Engineer: The target is an NAD(P)H-dependent oxidoreductase from Actinomycetes, and the binder is a nanobody; both chains are numbered sequentially.
Target sequence: MSVPPTPPAPSPENPGVVALSGNPRPGSRTLALAERVADALASEVLPGAPVTTVDLAAFAPEILTPTHPAADAALDTLAAARIAVIATPVYKASYTGLLKAFLDLYRNEGLRGVPAVPLVVSGGPAHALAGEVHLRPLLVELGAIVPSRSLVVTEASLADPGPAIADWLATAGPALAGAVGAGGGR
Starting binder sequence: QVQLQESGGGLVQAGGSLRLSCAASGTISKIFDAGWYRQAPGKERELVASIFGDDYAYYADSVKGRFTISRDNAKNTVYLQMNSLKPEDTAVYYCAVTDTVEADDVDEYDYWGQGTQVTVSS

Co-folded model of the target and the binder:
Amino acid sequence: MSVPPTPPAPSPENPGVVALSGNPRPGSRTLALAERVADALASEVLPGAPVTTVDLAAFAPEILTPTHPAADAALDTLAAARIAVIATPVYKASYTGLLKAFLDLYRNEGLRGVPAVPLVVSGGPAHALAGEVHLRPLLVELGAIVPSRSLVVTEASLADPGPAIADWLATAGPALAGAVGAGGGR
Amino acid sequence: QVQLQESGGGLVQAGGSLRLSCAASGTISKIFDAGWYRQAPGKERELVASIFGDDYAYYADSVKGRFTISRDNAKNTVYLQMNSLKPEDTAVYYCAVTDTVEADDVDEYDYWGQGTQVTVSS
């Protein structure tokens, strides 16, 4: 009887659930929420998957230069995600300029087939649609599969976002499980 | 007008521990977010740890598993427990806080402390 192969270690080619923050501030609340949502998805939808963090603030200065090796590696990591949690604070009613500048580095359909979660941190209800009006269309343009509504965490929920995440996950989890299963043969 | 006072720094041998405190006073009603930064001579200031709300923290890779950020809302005080200290942890440590939660305030904390020196000898 042959010994079963050891599962491969997490790697840039197999990042599992990717938690990405478009906040220019390093170690931001946006990143913390992205990681928390990614942890919940790894537990509930993809048991045993690693969680990989991408904080755009860590390499923000290079994104608009002709040579951007950290950004290129992050683009590859995000494109390899089993599920990509793409988080942004609301900046001028939309996602951050930093997030847009990063995603603009993709060629056409750079996120083709990647199940994605738009996560928006908003100051109040006036910007509640930023995820659906701005971030989802951008991700779909890049070829991502966005099977659930955006998760919006408002200022009122920021101190204790657990209930908002759980309510969202009740419908989003099955939808994401379906999206991951449908793409699994390719 | 908000004032931040760091304390708890000092000289410690490698492998030792220190606990930094950052007490907020003045017109502040509540600390919502807080962070600890450090700056070694000749280096840029870097984030060490952040705490958001009551229960979520972020740590730089260099300190994960060794440092713990926490807070006491009744005292408007933020703490950094630093264990297993290394000479590379030598720096001036600064606390930063905000007393509001603003989803689109992406650039800075509202208030910064004066800093406390931590020196780790081999």
């Amino acid at each position: 009887m042959s010994v079963p192969p050891t599962p491969p270690a997490p790697s840039p080619e197999n990042p599992g659930v990717v938690a990405l923050s478009g906040n220019p501030r390093p170690g931001s609340r946006t990143l913390a929420l992205a990681e928390r949502v990614a942890d919940a998805l790894a537990s509930e939808v993809l048991p045993g998957a690693p969680v990989t963090t991408v904080d755009l603030a860590a390499f923000a200065p290079e994104i608009l230069t002709p040579t951007h090796p950290a950004a290129d590696a992050a683009l590859d990591t995000l494109a390899a995600a089993r599920i990509a949690v793409i988080a942004t604070p609301v900046y001028k009613a939309s996602y951050t300029g930093l997030l847009k500048a990063f995603l603009d580095l993709y060629r056409n359909e750079g996120l083709r087939g990647v199940p994605a979660v738009p996560l928006v941190v908003s100051g109040g209800p006036a910007h509640a649609l930023a995820g659906e009006v701005h971030l989802r269309p951008l991700l779909v343009e890049l070829g991502a599969i966005v099977p659930s509504r955006s998760l919006v965490v408002t200022e009122a929920s920021l101190a204790d976002p657990g209930p908002a995440i759980a309510d969202w996950l009740a419908t989003a989890g099955p939808a994401l499980a379906g999206a991951v299963g449908a793409g699994g043969g390719r | 007008q908000v004032q931040l006072q760091e304390s708890g720094g000092g000289l410690v041998q490698a492998g030792g521990s220190l606990r930094l405190s950052c007490a907020a006073s003045g017109t502040i009603s509540k600390i919502f977010d807080a962070g600890w930064y450090r700056q070694a001579p000749g280096k840029e200031r870097e984030l060490v740890a952040s705490i958001f709300g009551d229960d979520y923290a972020y740590y730089a890779d260099s300190v994960k598993g060794r440092f713990t950020i926490s807070r006491d809302n009744a005292k408007n005080t933020v703490y950094l427990q630093m264990n297993s200290l290394k000479p590379e942890d030598t720096a001036v440590y600064y606390c930063a806080v905000t007393d509001t939660v603003e989803a689109d305030d992406v650039d800075e904390y509202d208030y910064w402390g004066q800093g406390t020196q931590v020196t780790v000898s081999s």

Analyst: The structures and the binding outcomes here are all computed from predicted interfaces; none has been measured.

Engineer: The first trial is p.Val106His, in CDR3. Val106 has no steady contact with the target. If this variant were made, would it lose grip?

Analyst: No, its predicted grip stays about the same, so the parent is unchanged. His106 only grazes the target's Arg25. Elsewhere, the binder's Asp54 gains a salt bridge with target Arg36, while Tyr56 trades its hydrogen bond to Glu35 for one to the backbone of Arg36. A likely reason for the small effect is that this side chain does little at the interface in either form.

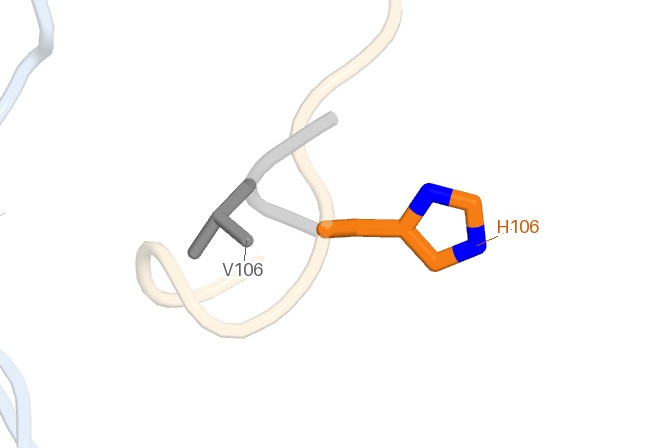
Close-up of p.Val106His, the old binder laid onto the new pose, with the old side chain gray and the new one orange; no target residue (blue) is close enough to be drawn. Here and below, any dashes link polar atoms that lie close in one sampled model; the description keeps to bonds found in a majority of the models.

Engineer: Next is p.Tyr56Arg, in CDR2. Tyr56 lies against the target's Ala32, on a helix, and its side chain hydrogen-bonds to that residue's backbone and to Glu35. Is this an improvement or a regression over the parent?

Analyst: A regression, and a large one by prediction; Tyr56 stays. The model settles on no reliable pose for Arg56, so there are no new contacts to read. One inference is that arginine, though it can hydrogen-bond, cannot replace the aromatic ring.

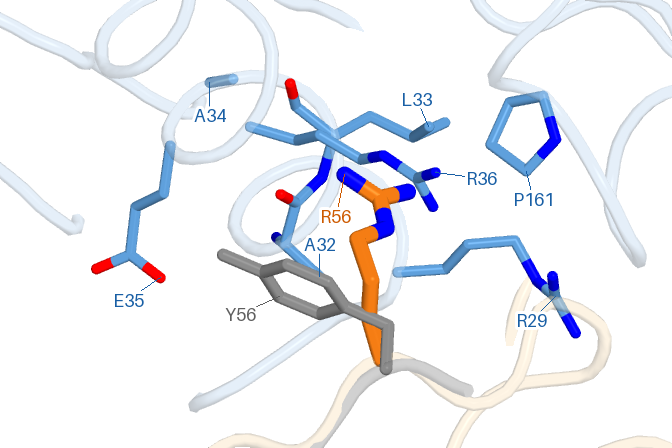
Close-up of p.Tyr56Arg, the variant laid onto the earlier design's pose, with target residues including Ala32, Glu35 and Arg36.

Engineer: Now p.Ala103Asp, in CDR3. Ala103 sits against the target's Val121 and Ser122. Would the edit be a gain or a loss for binding?

Analyst: A gain, the predictions say, and Asp103 carries forward into the parent. Its side chain hydrogen-bonds to the target's Ser122, His127 and the backbone of Gly123, and it also touches Val90. Elsewhere, Asp54 forms a salt bridge with Arg36, and Val101 reaches Arg29 and hydrogen-bonds to Glu155 through its own backbone. The likely reason is that an acidic side chain can hydrogen-bond with this polar pocket, where alanine's methyl group cannot.

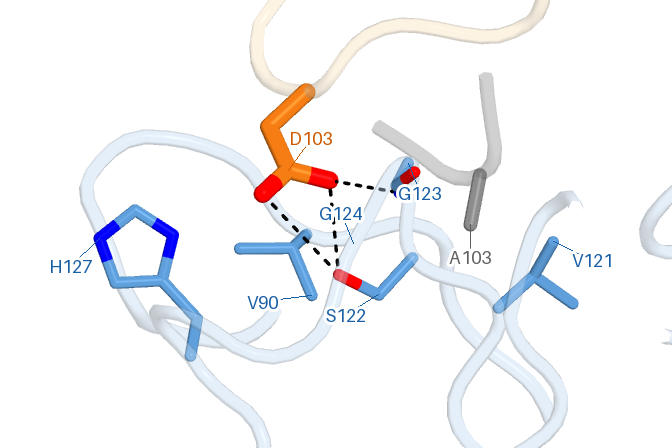
Close-up of p.Ala103Asp, the old binder laid onto the new pose, with target residues including Val90, Ser122, Gly123 and His127.

Engineer: On that parent comes p.Asp33Glu, in CDR1. Asp33 holds a salt bridge with the target's Arg29. How does the edit compare with the parent?

Analyst: It probably underperforms the parent, by a plain margin, so Asp33 stays. Glu33 is modelled in salt bridges with both Arg25 and Arg29, and the binder's Asp105 also pairs with Arg29. Phe52 gains contact with Leu33 but leaves Ser28, and Val101's backbone loses its hydrogen bond to Glu155. The contacts do not clearly explain the drop; perhaps the longer side chain disturbs its surroundings even though the charge is kept.

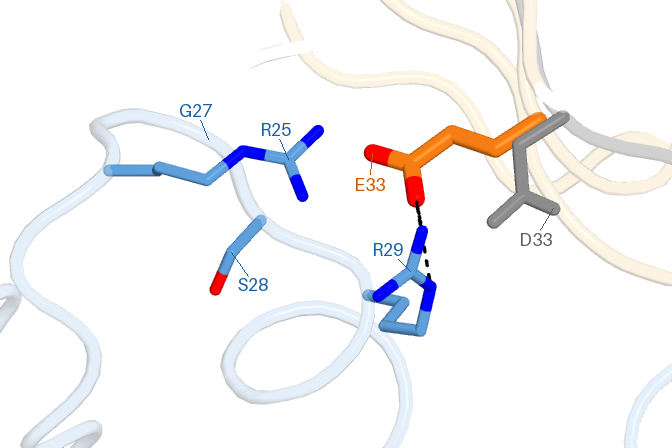
Close-up of p.Asp33Glu, with target residues Arg25, Gly27, Ser28 and Arg29.

Engineer: The next trial is p.Asp103Thr. Asp103 touches the target's Val90 and hydrogen-bonds to Ser122, His127 and the backbone of Gly123. Which binds more tightly, the variant or the parent?

Analyst: The parent does, by a large predicted margin, and Asp103 is kept. Thr103 yields no dependable pose, so its contacts cannot be described. Threonine can hydrogen-bond too, which suggests that polarity alone is not enough here and that aspartate's negative charge may matter.

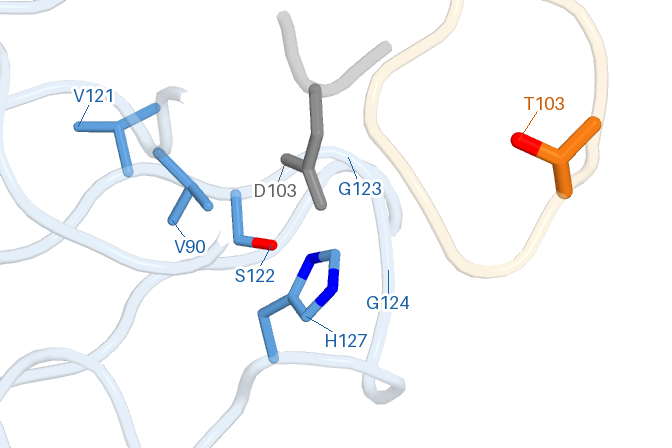
Close-up of p.Asp103Thr, the variant laid onto the earlier design's pose, with target residues including Val90, Ser122, Gly123 and His127.

Engineer: Back to CDR2 with p.Tyr56Glu. In this parent, Tyr56 lies against the target's Ala32 and Arg36 and hydrogen-bonds to Glu35. Does the edit weaken the interaction?

Analyst: Yes, the interaction is predicted to weaken greatly, and the parent stands. No trustworthy pose emerges for Glu56. As with arginine at this position, the aromatic ring is gone, and that is the likeliest common cause.

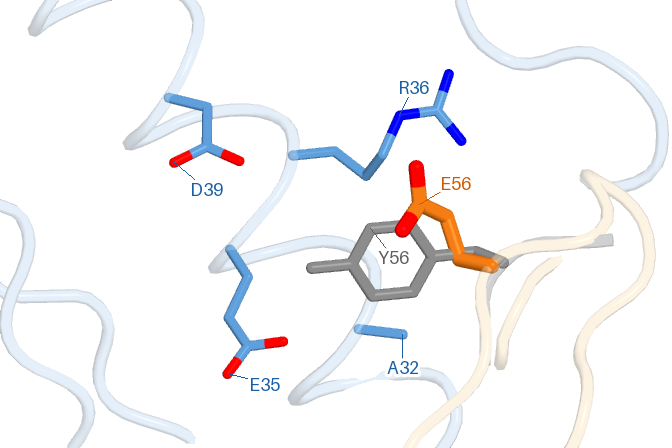
Close-up of p.Tyr56Glu, the variant laid onto the earlier design's pose, with target residues Ala32, Glu35, Arg36 and Asp39.

Engineer: In CDR1, the edit is p.Phe32Ile. Phe32 rests on the target's Leu158 and Ala159. Would the variant lose its grip?

Analyst: No, its grip is predicted to tighten, and Ile32 joins Asp103 in the parent. Ile32 contacts the target's Glu155 and Leu158, while the binder's Lys30 now covers Ala159. Asp33 adds a salt bridge with Arg25 and contact with Arg29. There are costs: Phe52 leaves Ser28, Asp54 loses its salt bridge with Arg36, and Tyr56 loses its hydrogen bond to Glu35. A plausible reading is that isoleucine stays hydrophobic against Leu158 while its smaller size lets neighboring residues resettle.

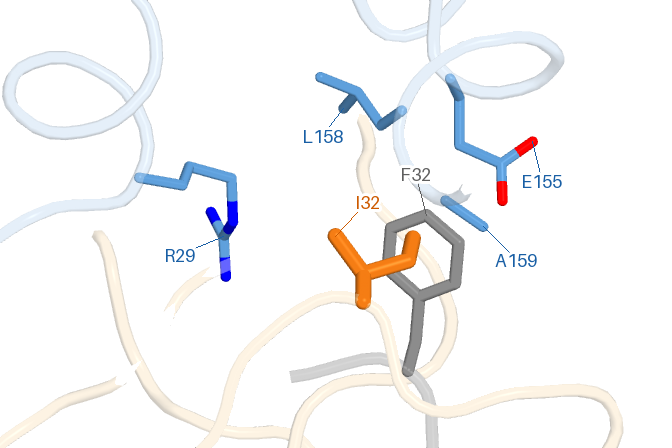
Close-up of p.Phe32Ile, with target residues Arg29, Glu155, Leu158 and Ala159.

Engineer: Then p.Asp104Gly, in CDR3. Asp104 shares a backbone-to-backbone hydrogen bond with the target's Val90, and its side chain contacts Lys92 and hydrogen-bonds to that residue's backbone. Is the edit an improvement or a regression?

Analyst: A regression, predicted to be large, so Asp104 stays. Gly104 keeps only a hydrogen bond from its own backbone to Lys92. The likely reason is simple: glycine has no side chain to supply the lost contacts.

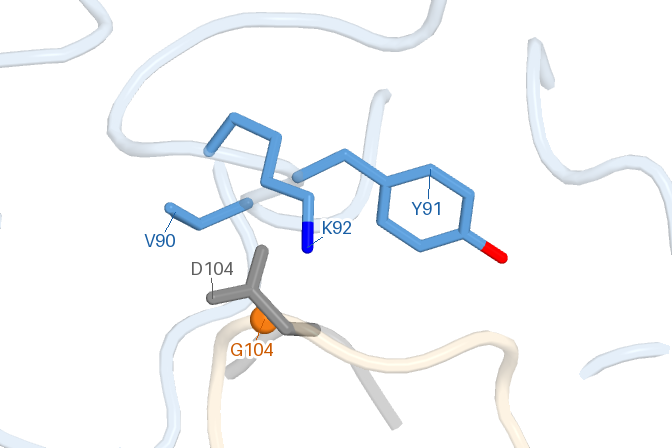
Close-up of p.Asp104Gly, with target residues Val90, Tyr91 and Lys92.

Engineer: In CDR2, p.Tyr58Gly. Tyr58 covers the target's Gly27 and Leu31. Would this be a gain or a loss?

Analyst: A loss, and a large one in the predictions; the parent is unchanged. The modelled pose for Gly58 is too uncertain to interpret. Removing a large aromatic side chain probably leaves Leu31 without its hydrophobic partner.

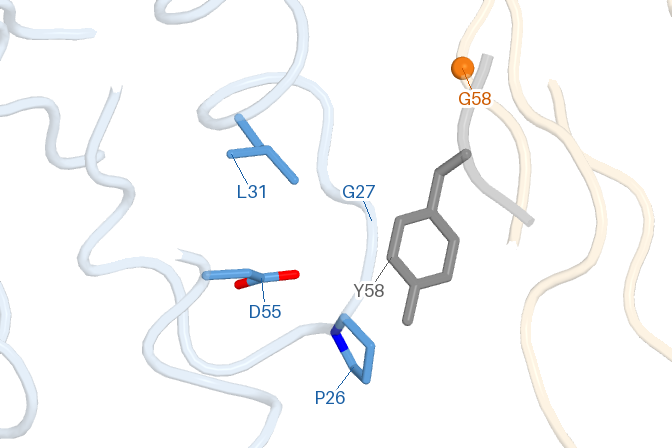
Close-up of p.Tyr58Gly, with target residues Pro26, Gly27, Leu31 and Asp55.

Engineer: Now p.Thr100Arg, in CDR3. Thr100 makes only marginal contact with the target's Glu155. How does the edit affect the binder?

Analyst: It probably matches the parent, which stays as it is. Arg100 also makes only marginal contact with Glu155. The charges are opposite, but no salt bridge is modelled, which fits the lack of a predicted benefit.

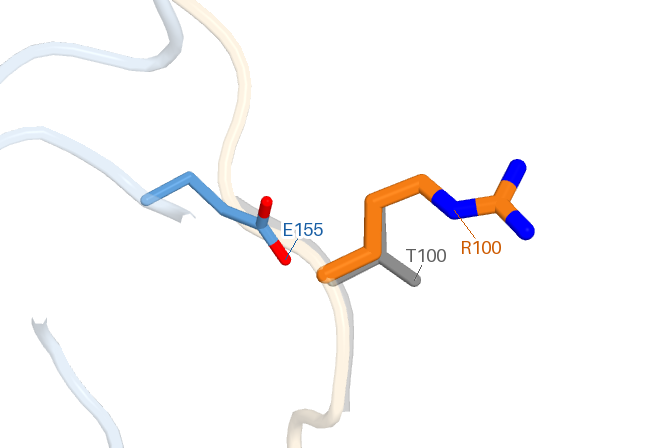
Close-up of p.Thr100Arg, with target residue Glu155.

Engineer: The next trial repeats p.Tyr56Arg, now with Ile32 and Asp103 in place. Tyr56 here lies along the target's Glu35, Arg36 and Asp39 and hydrogen-bonds to Asp39. Which binds more tightly?

Analyst: The parent, by a plain predicted margin, so Tyr56 remains. This time a pose can be read: Arg56 forms salt bridges with Glu35 and Asp39 and touches Ala32. Phe52 picks up Gly27 and Ser28 but drops Leu33, and Asp54 pairs with Arg36. Asp33 loses its salt bridge with Arg25, and Leu47 loses Pro26. The new salt bridges seem not to make up for the missing aromatic ring.

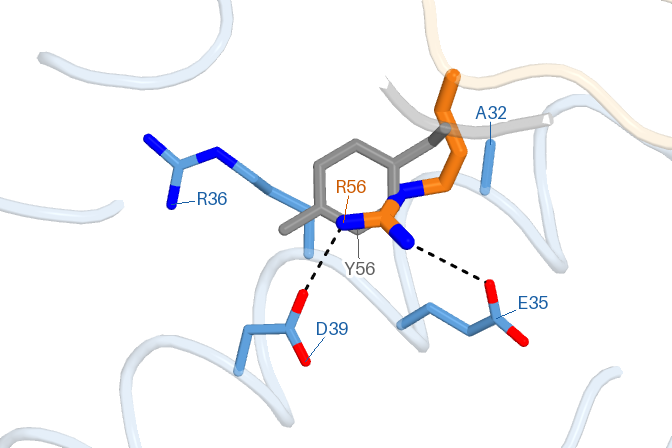
Close-up of p.Tyr56Arg in the later parent, with target residues Ala32, Glu35, Arg36 and Asp39.

Engineer: Position 104 again, with p.Asp104Met. The aspartate still hydrogen-bonds with the backbones of the target's Val90 and Lys92 and rests against Lys92. Does methionine weaken the interaction?

Analyst: Yes, greatly, according to the predictions, and Asp104 stays. No pose for Met104 is reliable enough to read. Methionine has bulk but, like glycine, no side-chain group suited to hydrogen-bonding with Lys92's backbone.

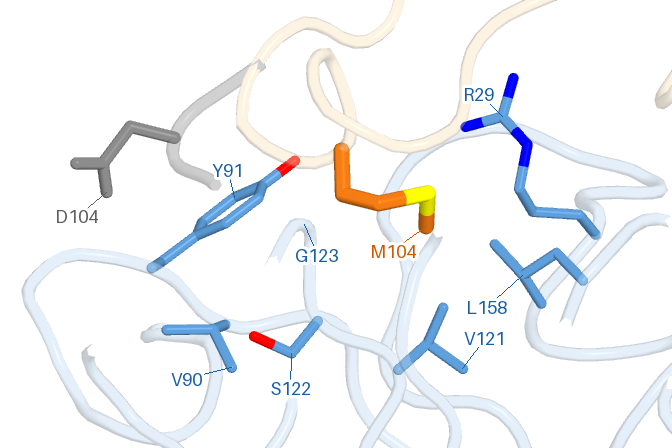
Close-up of p.Asp104Met, the variant laid onto the earlier design's pose, with target residues including Val90, Tyr91 and Ser122.

Engineer: In CDR2, p.Phe52Met. Phe52 reaches the target's Arg29, Ala32, Leu33, Leu158 and Pro161. Would the variant lose grip?

Analyst: Yes, its grip is expected to loosen by a large margin; the parent stands. Met52 keeps Arg29, Ala32 and Leu33 but loses Leu158 and Pro161. Lys30 also leaves Ala159 and Tyr56 leaves Asp39, though Asp104 gains a salt bridge with Lys92. Methionine is hydrophobic too, so the flat aromatic ring is probably what spans both helices' surfaces.

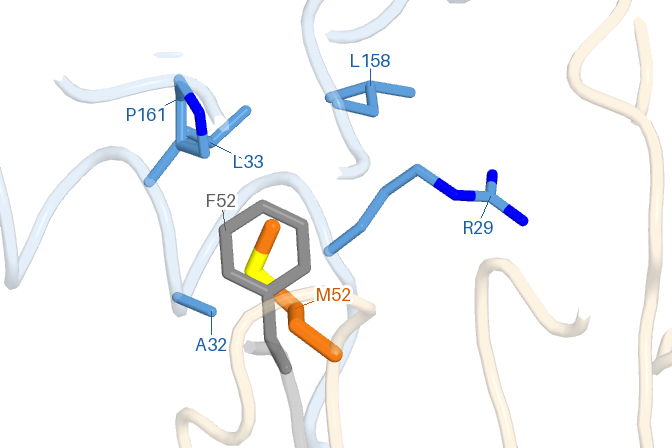
Close-up of p.Phe52Met, with target residues Arg29, Ala32, Leu33, Leu158 and Pro161.

Engineer: Also in CDR2, p.Ser50Leu. The side chain of Ser50 hydrogen-bonds to the backbone of the target's Gly27. Improvement or regression?

Analyst: A regression, again predicted to be large, and Ser50 is kept. The model gives no firm pose for Leu50. Leucine is bulkier than serine, and there may be little room for it beside Gly27.

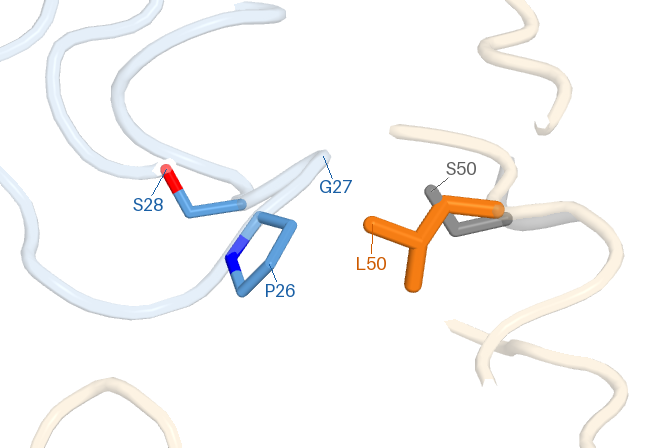
Close-up of p.Ser50Leu, the variant laid onto the earlier design's pose, with target residues Pro26, Gly27 and Ser28.

Engineer: Position 100 returns with p.Thr100Ile. The threonine only skims the target's Glu155. Gain or loss?

Analyst: A loss, of plain size in the predictions, so Thr100 stays. Ile100 has no steady contact with the target. Phe52 loses Pro161 and Tyr56 loses Asp39, which fits a weaker interface, but the contacts do not show why this edit would cause those losses.

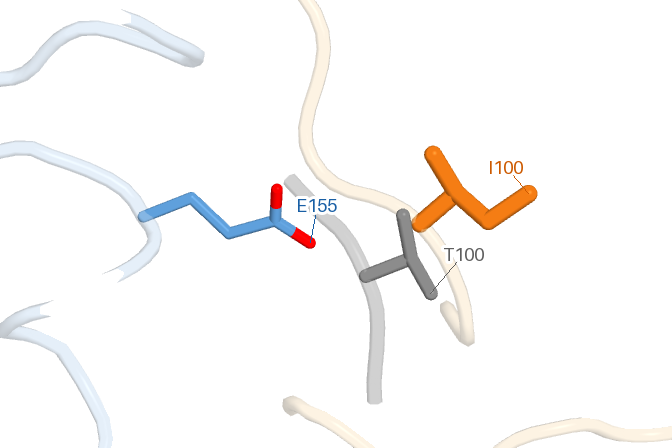
Close-up of p.Thr100Ile, with target residue Glu155.

Engineer: Near the end of CDR3, p.Tyr109Val. Tyr109 lies against the target's Arg25. How does the edit compare with the parent?

Analyst: It probably underperforms the parent by a wide margin, and Tyr109 is retained. Val109 has no pose worth interpreting. Valine is smaller and has no aromatic ring, so it probably cannot cover Arg25 as tyrosine does.

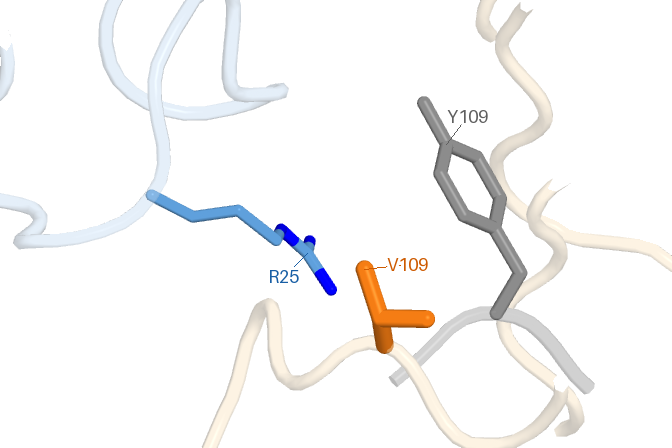
Close-up of p.Tyr109Val, with target residue Arg25.

Engineer: Then p.Ser50Asp, where the serine side chain hydrogen-bonds to the backbone of the target's Gly27. Which binds more tightly?

Analyst: The parent does, with a large predicted difference, so Ser50 stays. Asp50 has no dependable pose. Aspartate can hydrogen-bond, so the shared problem with leucine may be size: both are larger than serine.

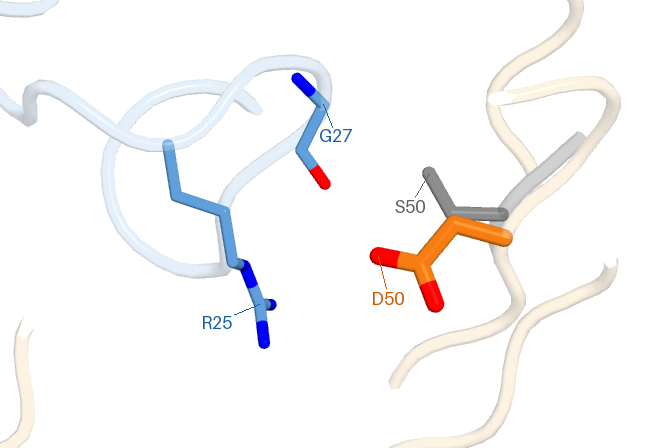
Close-up of p.Ser50Asp, with target residues Arg25 and Gly27.

Engineer: Which design is the overall best, then?

Analyst: The parent carrying p.Ala103Asp and p.Phe32Ile. It is predicted to bind far more strongly than the start, though confidence in its modelled interface is only moderate.
Final binder sequence: QVQLQESGGGLVQAGGSLRLSCAASGTISKIIDAGWYRQAPGKERELVASIFGDDYAYYADSVKGRFTISRDNAKNTVYLQMNSLKPEDTAVYYCAVTDTVEDDDVDEYDYWGQGTQVTVSS

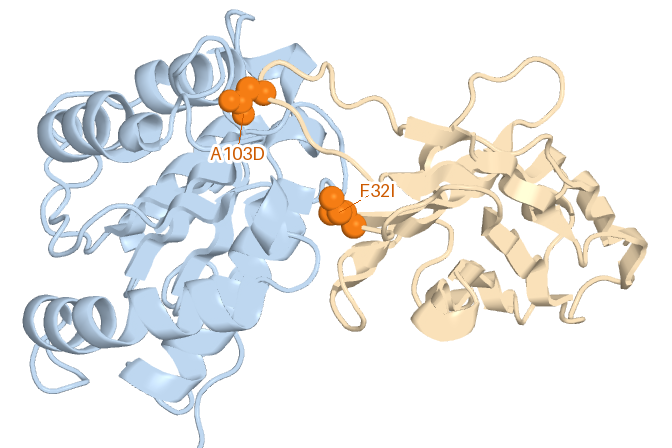
The whole final complex, with the target pale blue, the binder pale orange and the side chains that differ from the start shown as orange spheres.

Engineer: What does this target want from a binder?

Analyst: The predictions favor aromatic side chains in CDR2. Phe52 bridges the target's Arg29, Ala32 and Leu33 and its Leu158 and Pro161; Tyr56 works along Glu35, Arg36 and Asp39; Tyr58 covers Gly27 and Leu31. Arginine and glutamate both fail to replace Tyr56, even where arginine forms salt bridges. In CDR3, Tyr109 against Arg25 also looks worth keeping.

Acids are favored at three places. Asp33 faces Arg25 and Arg29, and lengthening it to glutamate is predicted to cost binding. Asp103 suits the polar pocket of Ser122, Gly123 and His127 better than alanine or threonine. Asp104 holds the loop at Val90 and Lys92, where neither glycine nor methionine serves.

Position 32 favors a hydrophobic residue against Leu158, with isoleucine ahead of phenylalanine. Position 50 favors small serine beside Gly27; leucine and aspartate are both to be avoided. Positions 100 and 106 touch little: arginine at 100 and histidine at 106 change almost nothing, yet isoleucine at 100 is predicted to hurt, so a weak contact is no guarantee that any edit is safe.